Scientist: A methionine sits in a loop at this site, with a tryptophan from the binder resting against it. The target is a serine hydrolase domain-containing protein from leotiomyceta, and the binder is a helical minibinder of 92 residues.

The target sequence is MHFLCLHGVGTNARILELQTVALRYGLGPGHTYDFVEGAVEHPMEPHISNLVSPGDTFHAYFEPASGHSMLRALQDLENLIEEADPPYDAVLGFSHGSTLVATMLLKPNRVYLPFKLAVFFSAGMAADHEALKDDHVKILHPKPGQKITIPTAHVYAANDEVSPGQGKLLEELCDSRSTYVSFHQLGHQIPGTGDKKDLAAALGAVRRAIEEAEEGISG

The binder starts as SNVAEKKLEKSKLPEKIKEKLLKLMKWVEEAVEEAEDNVYKGSLILAHFSWDLSQLFAFWRAGKGGKEAEKIVNKKVDEMKEWLKEVEEEVK

Modelled complex:
């Protein structure tokens, strides 16, 4: 599968690439990944200093608390997806990046999107699309029938103190028959090689979502 | 929780704003306990609080501090309190 990958606030595309090394190795060959960097400069996330290299800059996809900035980010993302060659098959988001992904997928009357799979790490919940038009960034209150219906994988911690409750809330907006979940106790992060059991569980959830998405292609 | 309280204590936020946020955190903890048998309500309250808190921290870090940023952050904290009251009542 060809993945579009979105990073967390105050990080960058290179850092998400590092955060996903163990997962990508475990998924094996046959997948490609495009790590897209946010256009808005942002101060470094304080807890990633061990992943930082000299010359790193830190980014967000939208300016905090600016609904118009987030609308612009959503439009730019849709344009990038439409222009992609080869087309993306899957989307992956971490934290802030998952908020943008979820908001795009849950948008009322949205344009066609090519994704057959979405993967959420330490997910942030989607934003309310009507509030964005009024320049407010507020958490989505979903309407009846507002769901993500493609296969999804969710990897998060019960002890996530950065976005408590958000991973569970997003999971509830996905079709339960096509939702694969892995819990860990690592807080707000993606399991790596130092966390063998949690990494194996995350791989299991992601692989099952991939398998379902690929079976839906073959008919 | 203890990690969120430690992050708040180490923050560069003005002390009056820190006091407001600590009170709000305690209110959220009590509201979540009251919703214990309603997982959706508990998750919604937690998600609203964590969403607003994350936006506030990101804003403060991006804002470079100063008197104007302090006014905006204080207004956001007051709005967080009003928003959480609405959420708690709406999903009862």
């Amino acid at each position: 599968m060809h993945f579009l990958c979105l990073h967390g606030v105050g990080t960058n595309a290179r850092i998400l690439e590092l955060q996903t090394v163990a997962l990508r190795y475990g998924l094996g060959p046959g997948h490609t990944y495009d790590f897209v960097e946010g256009a808005v400069e942002h101060p470094m996330e304080p807890h990633i200093s061990n992943l930082v290299s000299p010359g790193d800059t830190f980014h967000a996809y939208f300016e905090p608390a600016s609904g118009h900035s987030m609308l612009r980010a959503l439009q730019d993302l849709e344009n990038l997806i439409e222009e992609a060659d080869p087309p993306y098959d899957a989307v992956l988001g971490f934290s802030h990046g998952s908020t943008l992904v979820a908001t795009m997928l849950l948008k009322p009357n949205r344009v066609y999107l090519p994704f057959k799979l979405a993967v959420f790490f330490s997910a942030g919940m989607a934003a309310d699309h009507e509030a964005l038009k009024d320049d407010h960034v507020k958490i989505l209150h979903p309407k009846p029938g507002q769901k993500i219906t493609i296969p999804t994988a969710h990897v998060y911690a019960a002890n996530d103190e950065v976005s408590p409750g958000q991973g569970k809330l997003l999971e509830e907006l996905c079709d339960s028959r096509s939702t694969y979940v892995s819990f860990h106790q690592l807080g707000h992060q993606i399991p790596g090689t130092g966390d063998k059991k949690d990494l194996a569980a995350a791989l299991g959830a992601v692989r099952r979502a991939i398998e379902e998405a690929e079976e839906g292609i073959s008919g | 929780s203890n990690v969120a309280e430690k992050k708040l204590e180490k923050s560069k936020l003005p002390e009056k704003i820190k006091e407001k946020l600590l009170k709000l955190m305690k209110w959220v903890e009590e509201a979540v306990e009251e919703a214990e048998d309603n997982v959706y309500k508990g998750s919604l309250i937690l998600a609203h609080f964590s969403w607003d808190l994350s936006q506030l921290f990101a804003f403060w870090r991006a804002g470079k501090g100063g008197k104007e940023a302090e006014k905006i952050v204080n207004k956001k904290v007051d709005e967080m309190k009003e928003w959480l009251k609405e959420v708690e009542e709406e999903v009862k």

Colleague: Every structure here, and every gain, loss or lack of change in binding, is computed rather than measured. Edits are always to the binder, and each variant is compared with the parent sequence, meaning the best design so far.

Scientist: Take R to L at position 61, in helix 3. The arginine lies against the target's P43 and P46.

Colleague: Predicted binding is reduced, and R61 stays. The variant has no reliable bound structure, so I can only infer that a shorter, uncharged side chain suits this target loop less well.

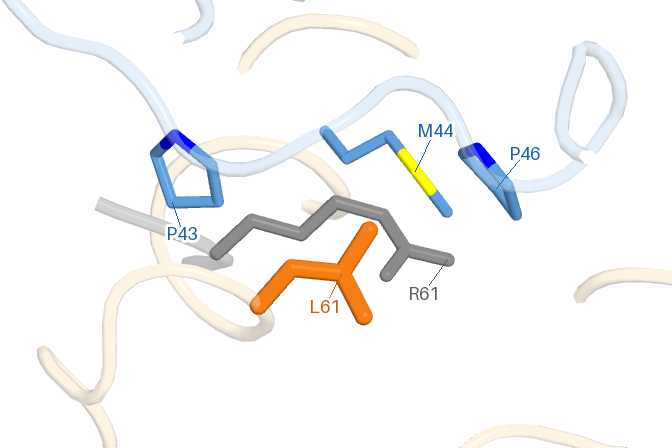
R to L at position 61, overlaid on the parent's pose, with the old side chain gray, the new one orange and target P43, M44 and P46 blue. Dashes in these pictures mark polar contacts in a single prediction; the text follows the consensus of the predictions, so the two can differ.

Scientist: What about W to Y at position 51? That helix 3 tryptophan nestles among target T99, M125, A126, A127, V137, K138, I139 and Q166.

Colleague: The modelled interaction gets weaker, with no dependable placement of the binder. Tyrosine is aromatic too, but its smaller ring probably fills this largely nonpolar pocket less completely.

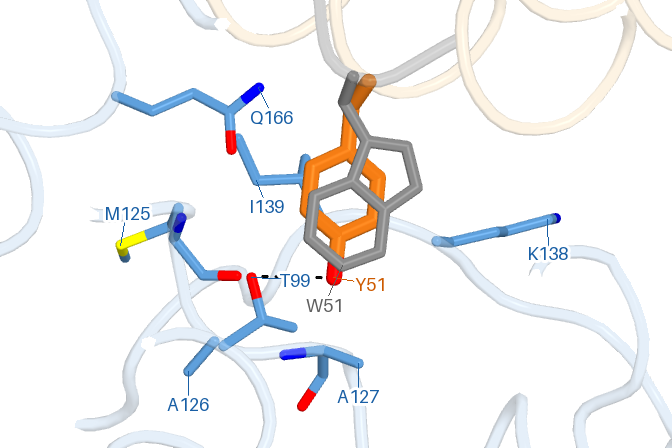
W to Y at position 51, with target M125, A126, I139 and Q166.

Scientist: In the same helix, L46 only grazes target P164 and G165. What does L to Q at position 46 do?

Colleague: It is predicted to improve binding, and Q46 joins the parent sequence. The glutamine settles against target P164. It may suit a partly exposed spot, laying its methylenes on the proline while its amide stays in water.

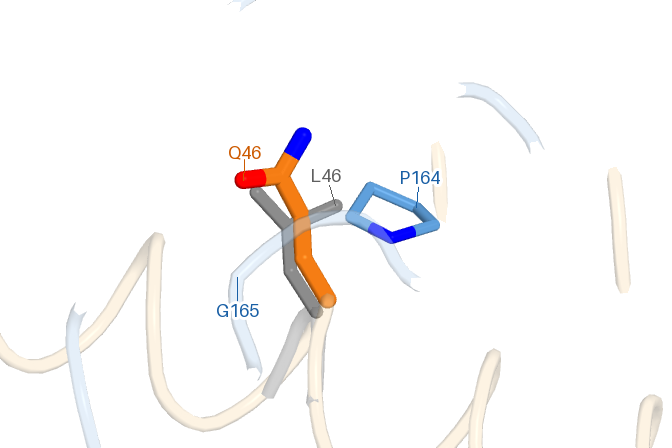
L to Q at position 46, beside target P164 and G165.

Scientist: Now combine L to R at position 24, W to F at position 51 and Q to K at position 55. L24, in helix 2, has no lasting target contact. W51 occupies its pocket and now hydrogen bonds to the backbone of target V137, while Q55 brushes target F62, P64, A65 and V137.

Colleague: Predicted affinity is much lower, and the binder's placement is uncertain. Phenylalanine lacks tryptophan's size and its ring NH, a plausible cause, though the other edits may contribute.

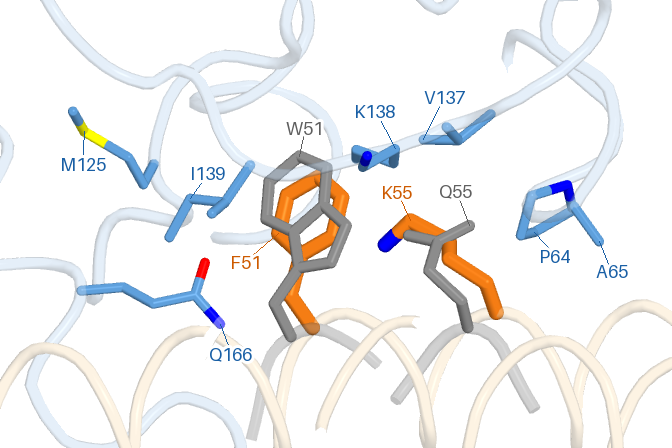
W to F at position 51 and Q to K at position 55, with target P64, M125, V137 and I139.

Scientist: Suppose Q to K at position 55 comes with N to S at position 2 and S to A at position 50. N2, in helix 1, skims target E161. S50 rests on target S163 and P164, hydrogen bonding to the P164 backbone and to Q166.

Colleague: That set is predicted to impair binding severely, and no trustworthy complex emerges. Alanine has no hydroxyl for hydrogen bonding, but its share of the loss can't be separated out.

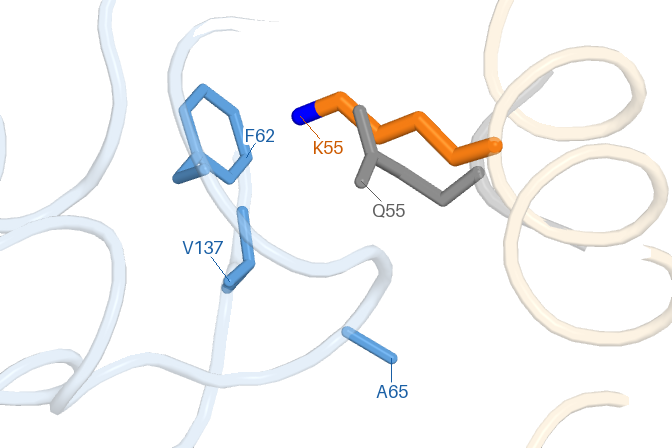
Q to K at position 55, overlaid on the parent's pose, near target F62, A65 and V137.

Scientist: And S to G at position 43 alone? The serine lightly touches target G165, K168 and L169.

Colleague: The modelled interaction gets far weaker, leaving no clear binding geometry. Such light contacts don't explain that. Glycine's flexibility may destabilize helix 3, which carries most of the interface.

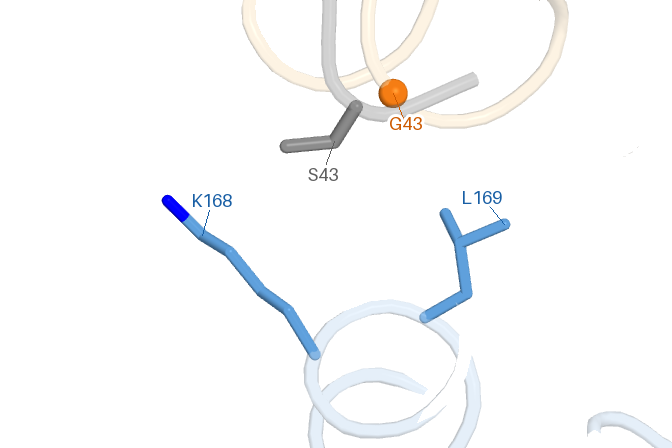
S to G at position 43, with target K168 and L169.

Scientist: Binder V3 lies against target E161 and makes a backbone hydrogen bond with it. How does V to L at position 3 fare alongside W to Y at position 51 and Q to K at position 55?

Colleague: Predicted binding is greatly reduced, and the new contacts can't be read reliably. Y51 is already unfavorable alone, and the other edits may add to that.

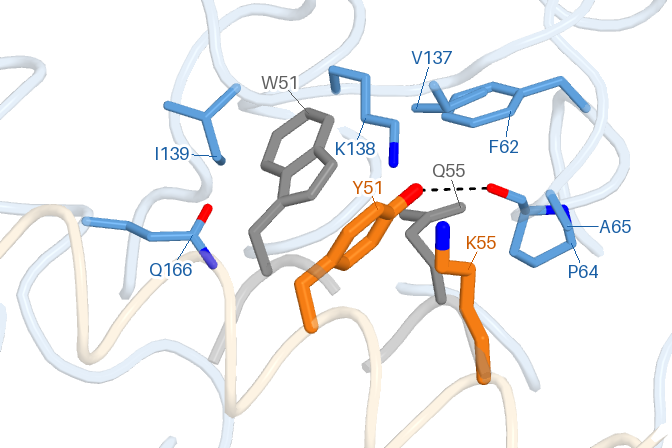
W to Y at position 51 and Q to K at position 55, with target F62, A65, V137 and I139.

Scientist: Consider H to Y at position 48, where the histidine leans from helix 3 onto target I139 and H141.

Colleague: It is predicted to be very harmful. There is no convincing bound arrangement to inspect, but the longer tyrosine may crowd this edge of the tryptophan's pocket.

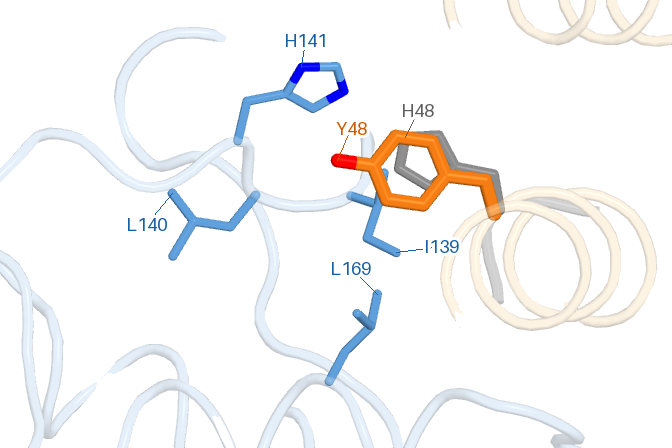
H to Y at position 48, with target I139, L140, H141 and L169.

Scientist: Another variant has S to Q at position 43, W to V at position 51 and K to M at position 76. S43 and W51 sit as before, and K76, in helix 4, just reaches target V137.

Colleague: Predicted affinity is far lower, with the docking unresolved. Valine would probably leave much of the pocket empty, although no edit is isolated here.

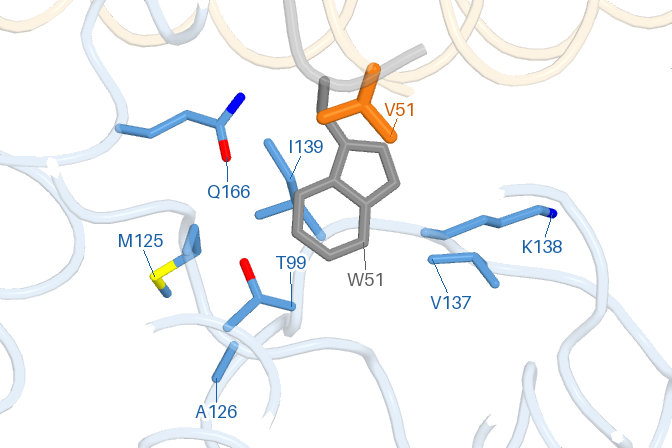
W to V at position 51, with target T99, M125, V137 and I139.

Scientist: What of L to F at position 44, S to Y at position 50 and W to D at position 51? L44 grazes target L169, while S50 and W51 have their packing and hydrogen bonds.

Colleague: The modelled interaction gets weaker, and the binder shifts. F44 meets target H141 and L169, Y50 keeps only packing with target P164, and D51 touches only target I139. Binder V39 gains target K168 and binder S43 gains target G165 and L169, while binder A58 leaves target P64. The added contacts apparently can't repay the lost pocket packing and hydrogen bonds.

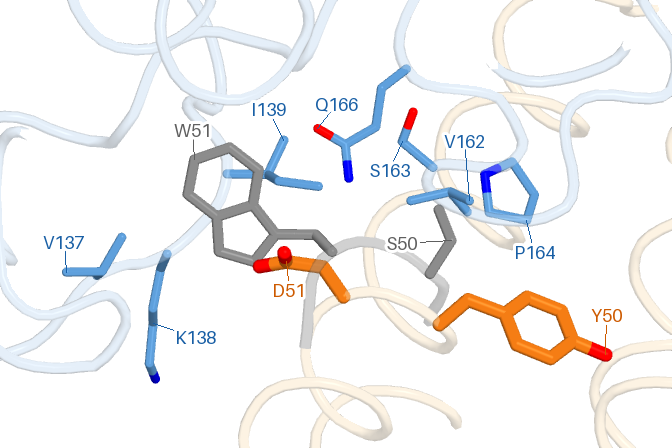
W to D at position 51 and S to Y at position 50, with target I139, S163, P164 and Q166.

Scientist: Then take W to V at position 51, A to Q at position 58 and A to Y at position 62. Further along helix 3 from the pocket, A58 sits on target P64 and has a backbone hydrogen bond with target H42. A62 brushes target H42 and P43.

Colleague: Together they are predicted to impair binding greatly, and no pose is credible. Losing the tryptophan could be compounded by putting bulky groups where alanines fit.

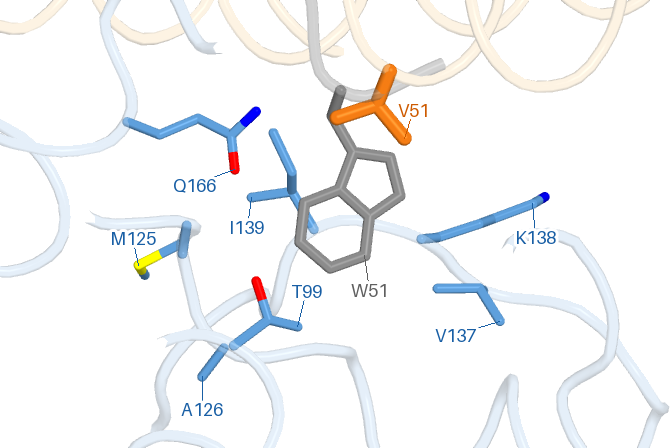
W to V at position 51, with target M125, A126, K138 and Q166.

Scientist: How about N to K at position 2, Q to M at position 55 and K to R at position 64? N2 skims target E161, Q55 the target patch around A65 and V137, and K64, in a binder loop, target E63.

Colleague: Predicted binding is sharply reduced, with no settled structure for the complex. Those faint contacts offer no clear explanation.

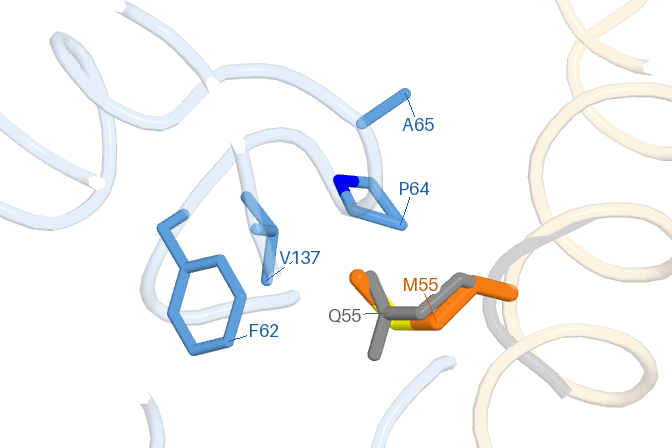
Q to M at position 55, with target F62, P64, A65 and V137.

Scientist: And N to S at position 2, V to Y at position 3 and Q to L at position 55? N2 and V3 both face target E161, and Q55 has the same glancing contacts.

Colleague: The modelled interaction gets much stronger, and all three enter the parent sequence. S2 still skims target E161. Y3 keeps the backbone hydrogen bond and spreads over target H47, E161 and V162. L55 presses on target V137, and binder A58 gains target A65. The broad ring and the nonpolar leucine both plausibly bury more surface, but the credit belongs to the set.

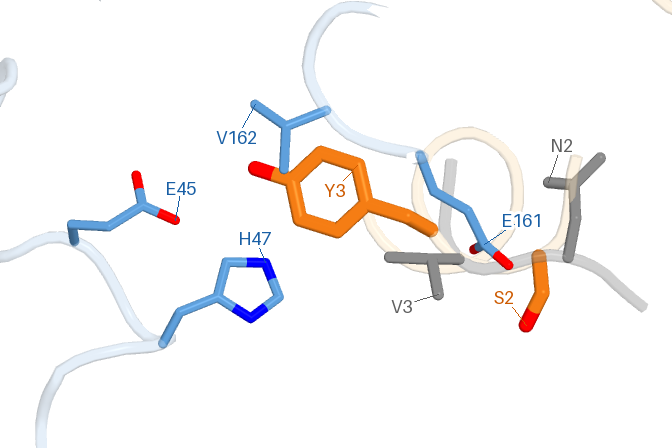
V to Y at position 3 and N to S at position 2, with target E45, H47, E161 and V162.

Scientist: V39, in helix 3, is at the edge of contact with target K168. What happens with V to E at position 39?

Colleague: Predicted affinity is lower, so V39 stays. The glutamate hardly reaches that lysine either, and no salt bridge appears. The contacts leave the loss unexplained.

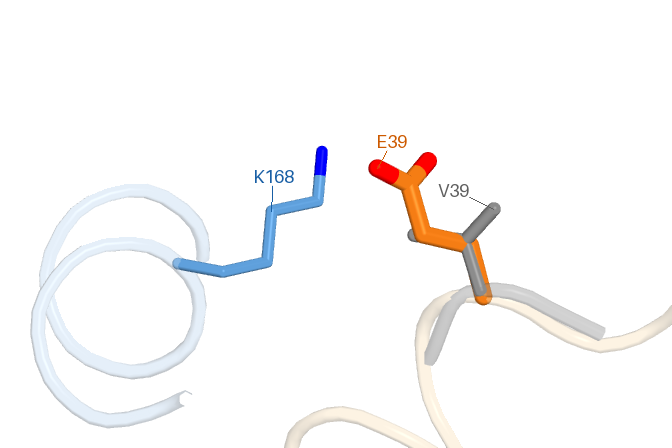
V to E at position 39, near target K168.

Scientist: Take S to R at position 2, G to V at position 42 and W to R at position 83. S2 grazes target E161, G42 has no stable target contact, and W83, in helix 4, lies on target K138.

Colleague: Predicted binding is improved, and all three are carried forward. R2 only grazes target E161, and neither V42 nor R83 holds a target contact, so the interface doesn't explain the gain. Replacing a glycine might steady helix 3, or added positive charge might suit the acidic target residues nearby.

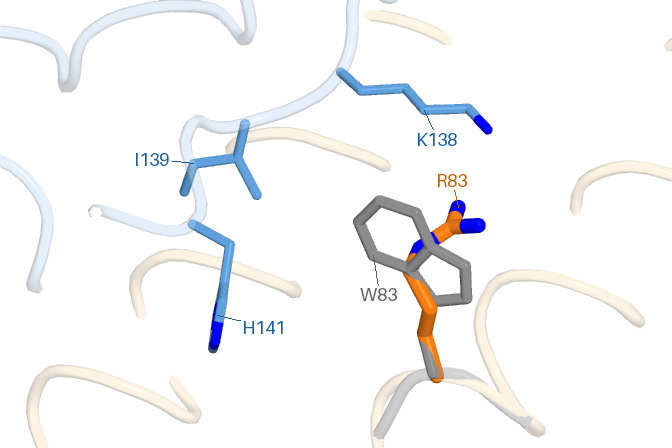
W to R at position 83, with target K138, I139 and H141.

Scientist: What about Q to V at position 46, where the glutamine rests on target P164?

Colleague: That is predicted to be very harmful, and Q46 remains. Valine still meets the proline, but binder A58 loses target A65, and binder R61 loses the salt bridge it has with target E63 in the parent sequence. Glutamine outranks both leucine and valine here, suggesting that a flexible, polar side chain seats the helix better.

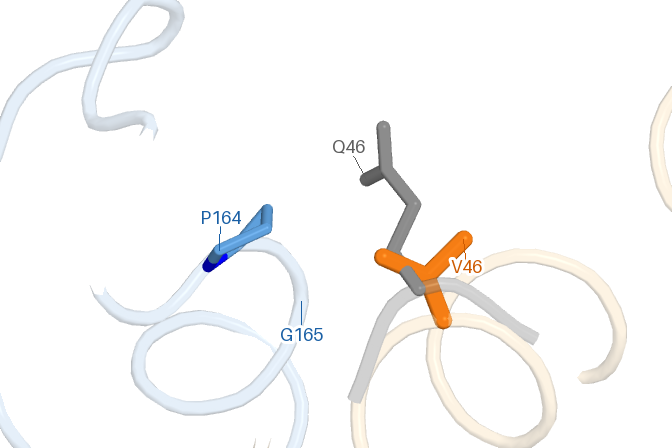
Q to V at position 46, beside target P164 and G165.

Scientist: F59, in helix 3, contacts target A65. How does F to I at position 59 compare?

Colleague: Predicted binding is essentially unchanged, and the parent sequence keeps F59. Isoleucine merely brushes target A65, and binder Y3 loses target H47, so those contacts seem to have some slack.

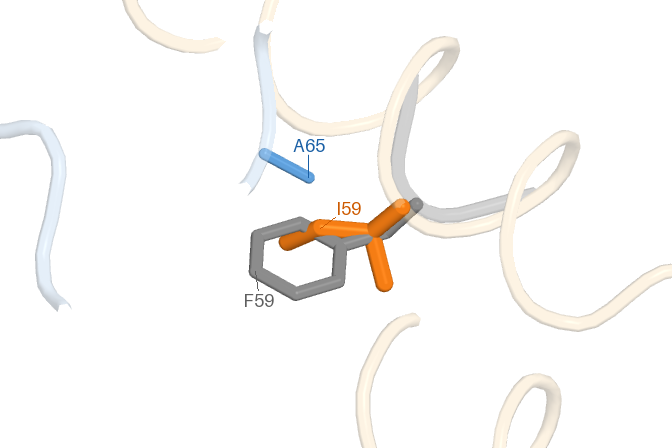
F to I at position 59, near target A65.

Scientist: And Y to F at position 3? The tyrosine covers target H47, E161 and V162, with its backbone hydrogen bond to E161.

Colleague: The edit is predicted to be harmless but brings no clear gain, so Y3 stays. Phenylalanine makes the same contacts, suggesting that the hydroxyl adds little.

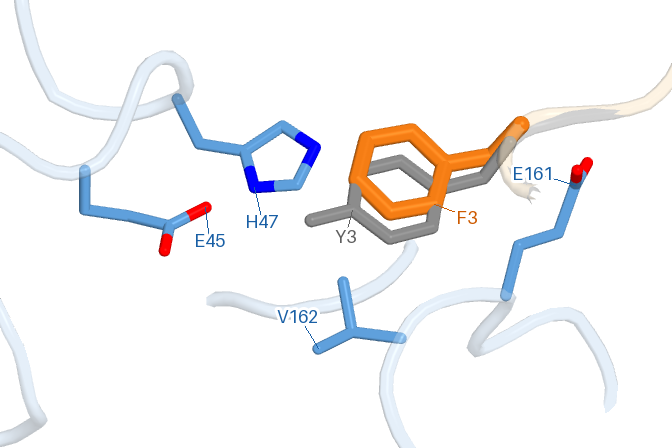
Y to F at position 3, with target E45, H47, E161 and V162.

Scientist: Which design ranks best overall?

Colleague: The one that differs from the start by R2, Y3, V42, Q46, L55 and R83. Its predicted affinity is much higher, and its interface is modelled with confidence.

Its sequence is SRYAEKKLEKSKLPEKIKEKLLKLMKWVEEAVEEAEDNVYKVSLIQAHFSWDLSLLFAFWRAGKGGKEAEKIVNKKVDEMKERLKEVEEEVK

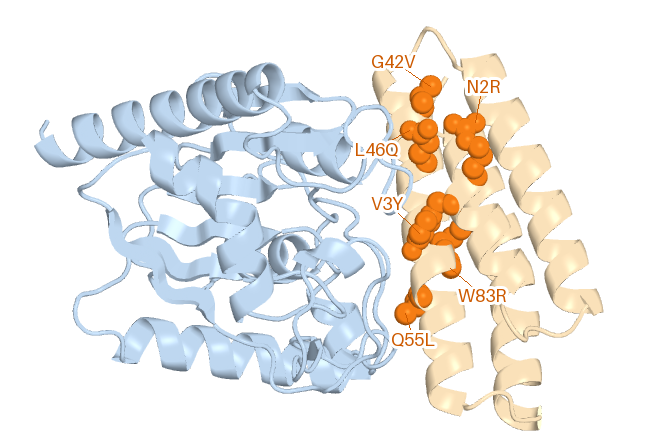
The whole final complex, with the target pale blue, the binder pale orange and the side chains that differ from the start as orange spheres.

Scientist: So what does this target want from a binder?

Colleague: The predictions favor a helix that places a tryptophan, W51, in the target pocket around M125, V137 and I139. Beside it, they favor a small hydrogen bonding S50 and a polar Q46 at target P164, with H48 against target I139. Binder Y40, L44 and A47 cover target L169, while a small A58 and a long, positive R61 meet the target loop from E63 to A65. An aromatic ring at position 3 and leucine at 55 are favored too, though their gain appears only in combination, as does that of R2, V42 and R83. Position 59 accepts phenylalanine or isoleucine.

The predictions argue against replacing W51, and against glutamate at 39, glycine at 43, valine at 46, tyrosine at 48 or leucine at 61. Lysine at 55 is suspect as well: every variant carrying it has much lower predicted affinity, although it never appears alone.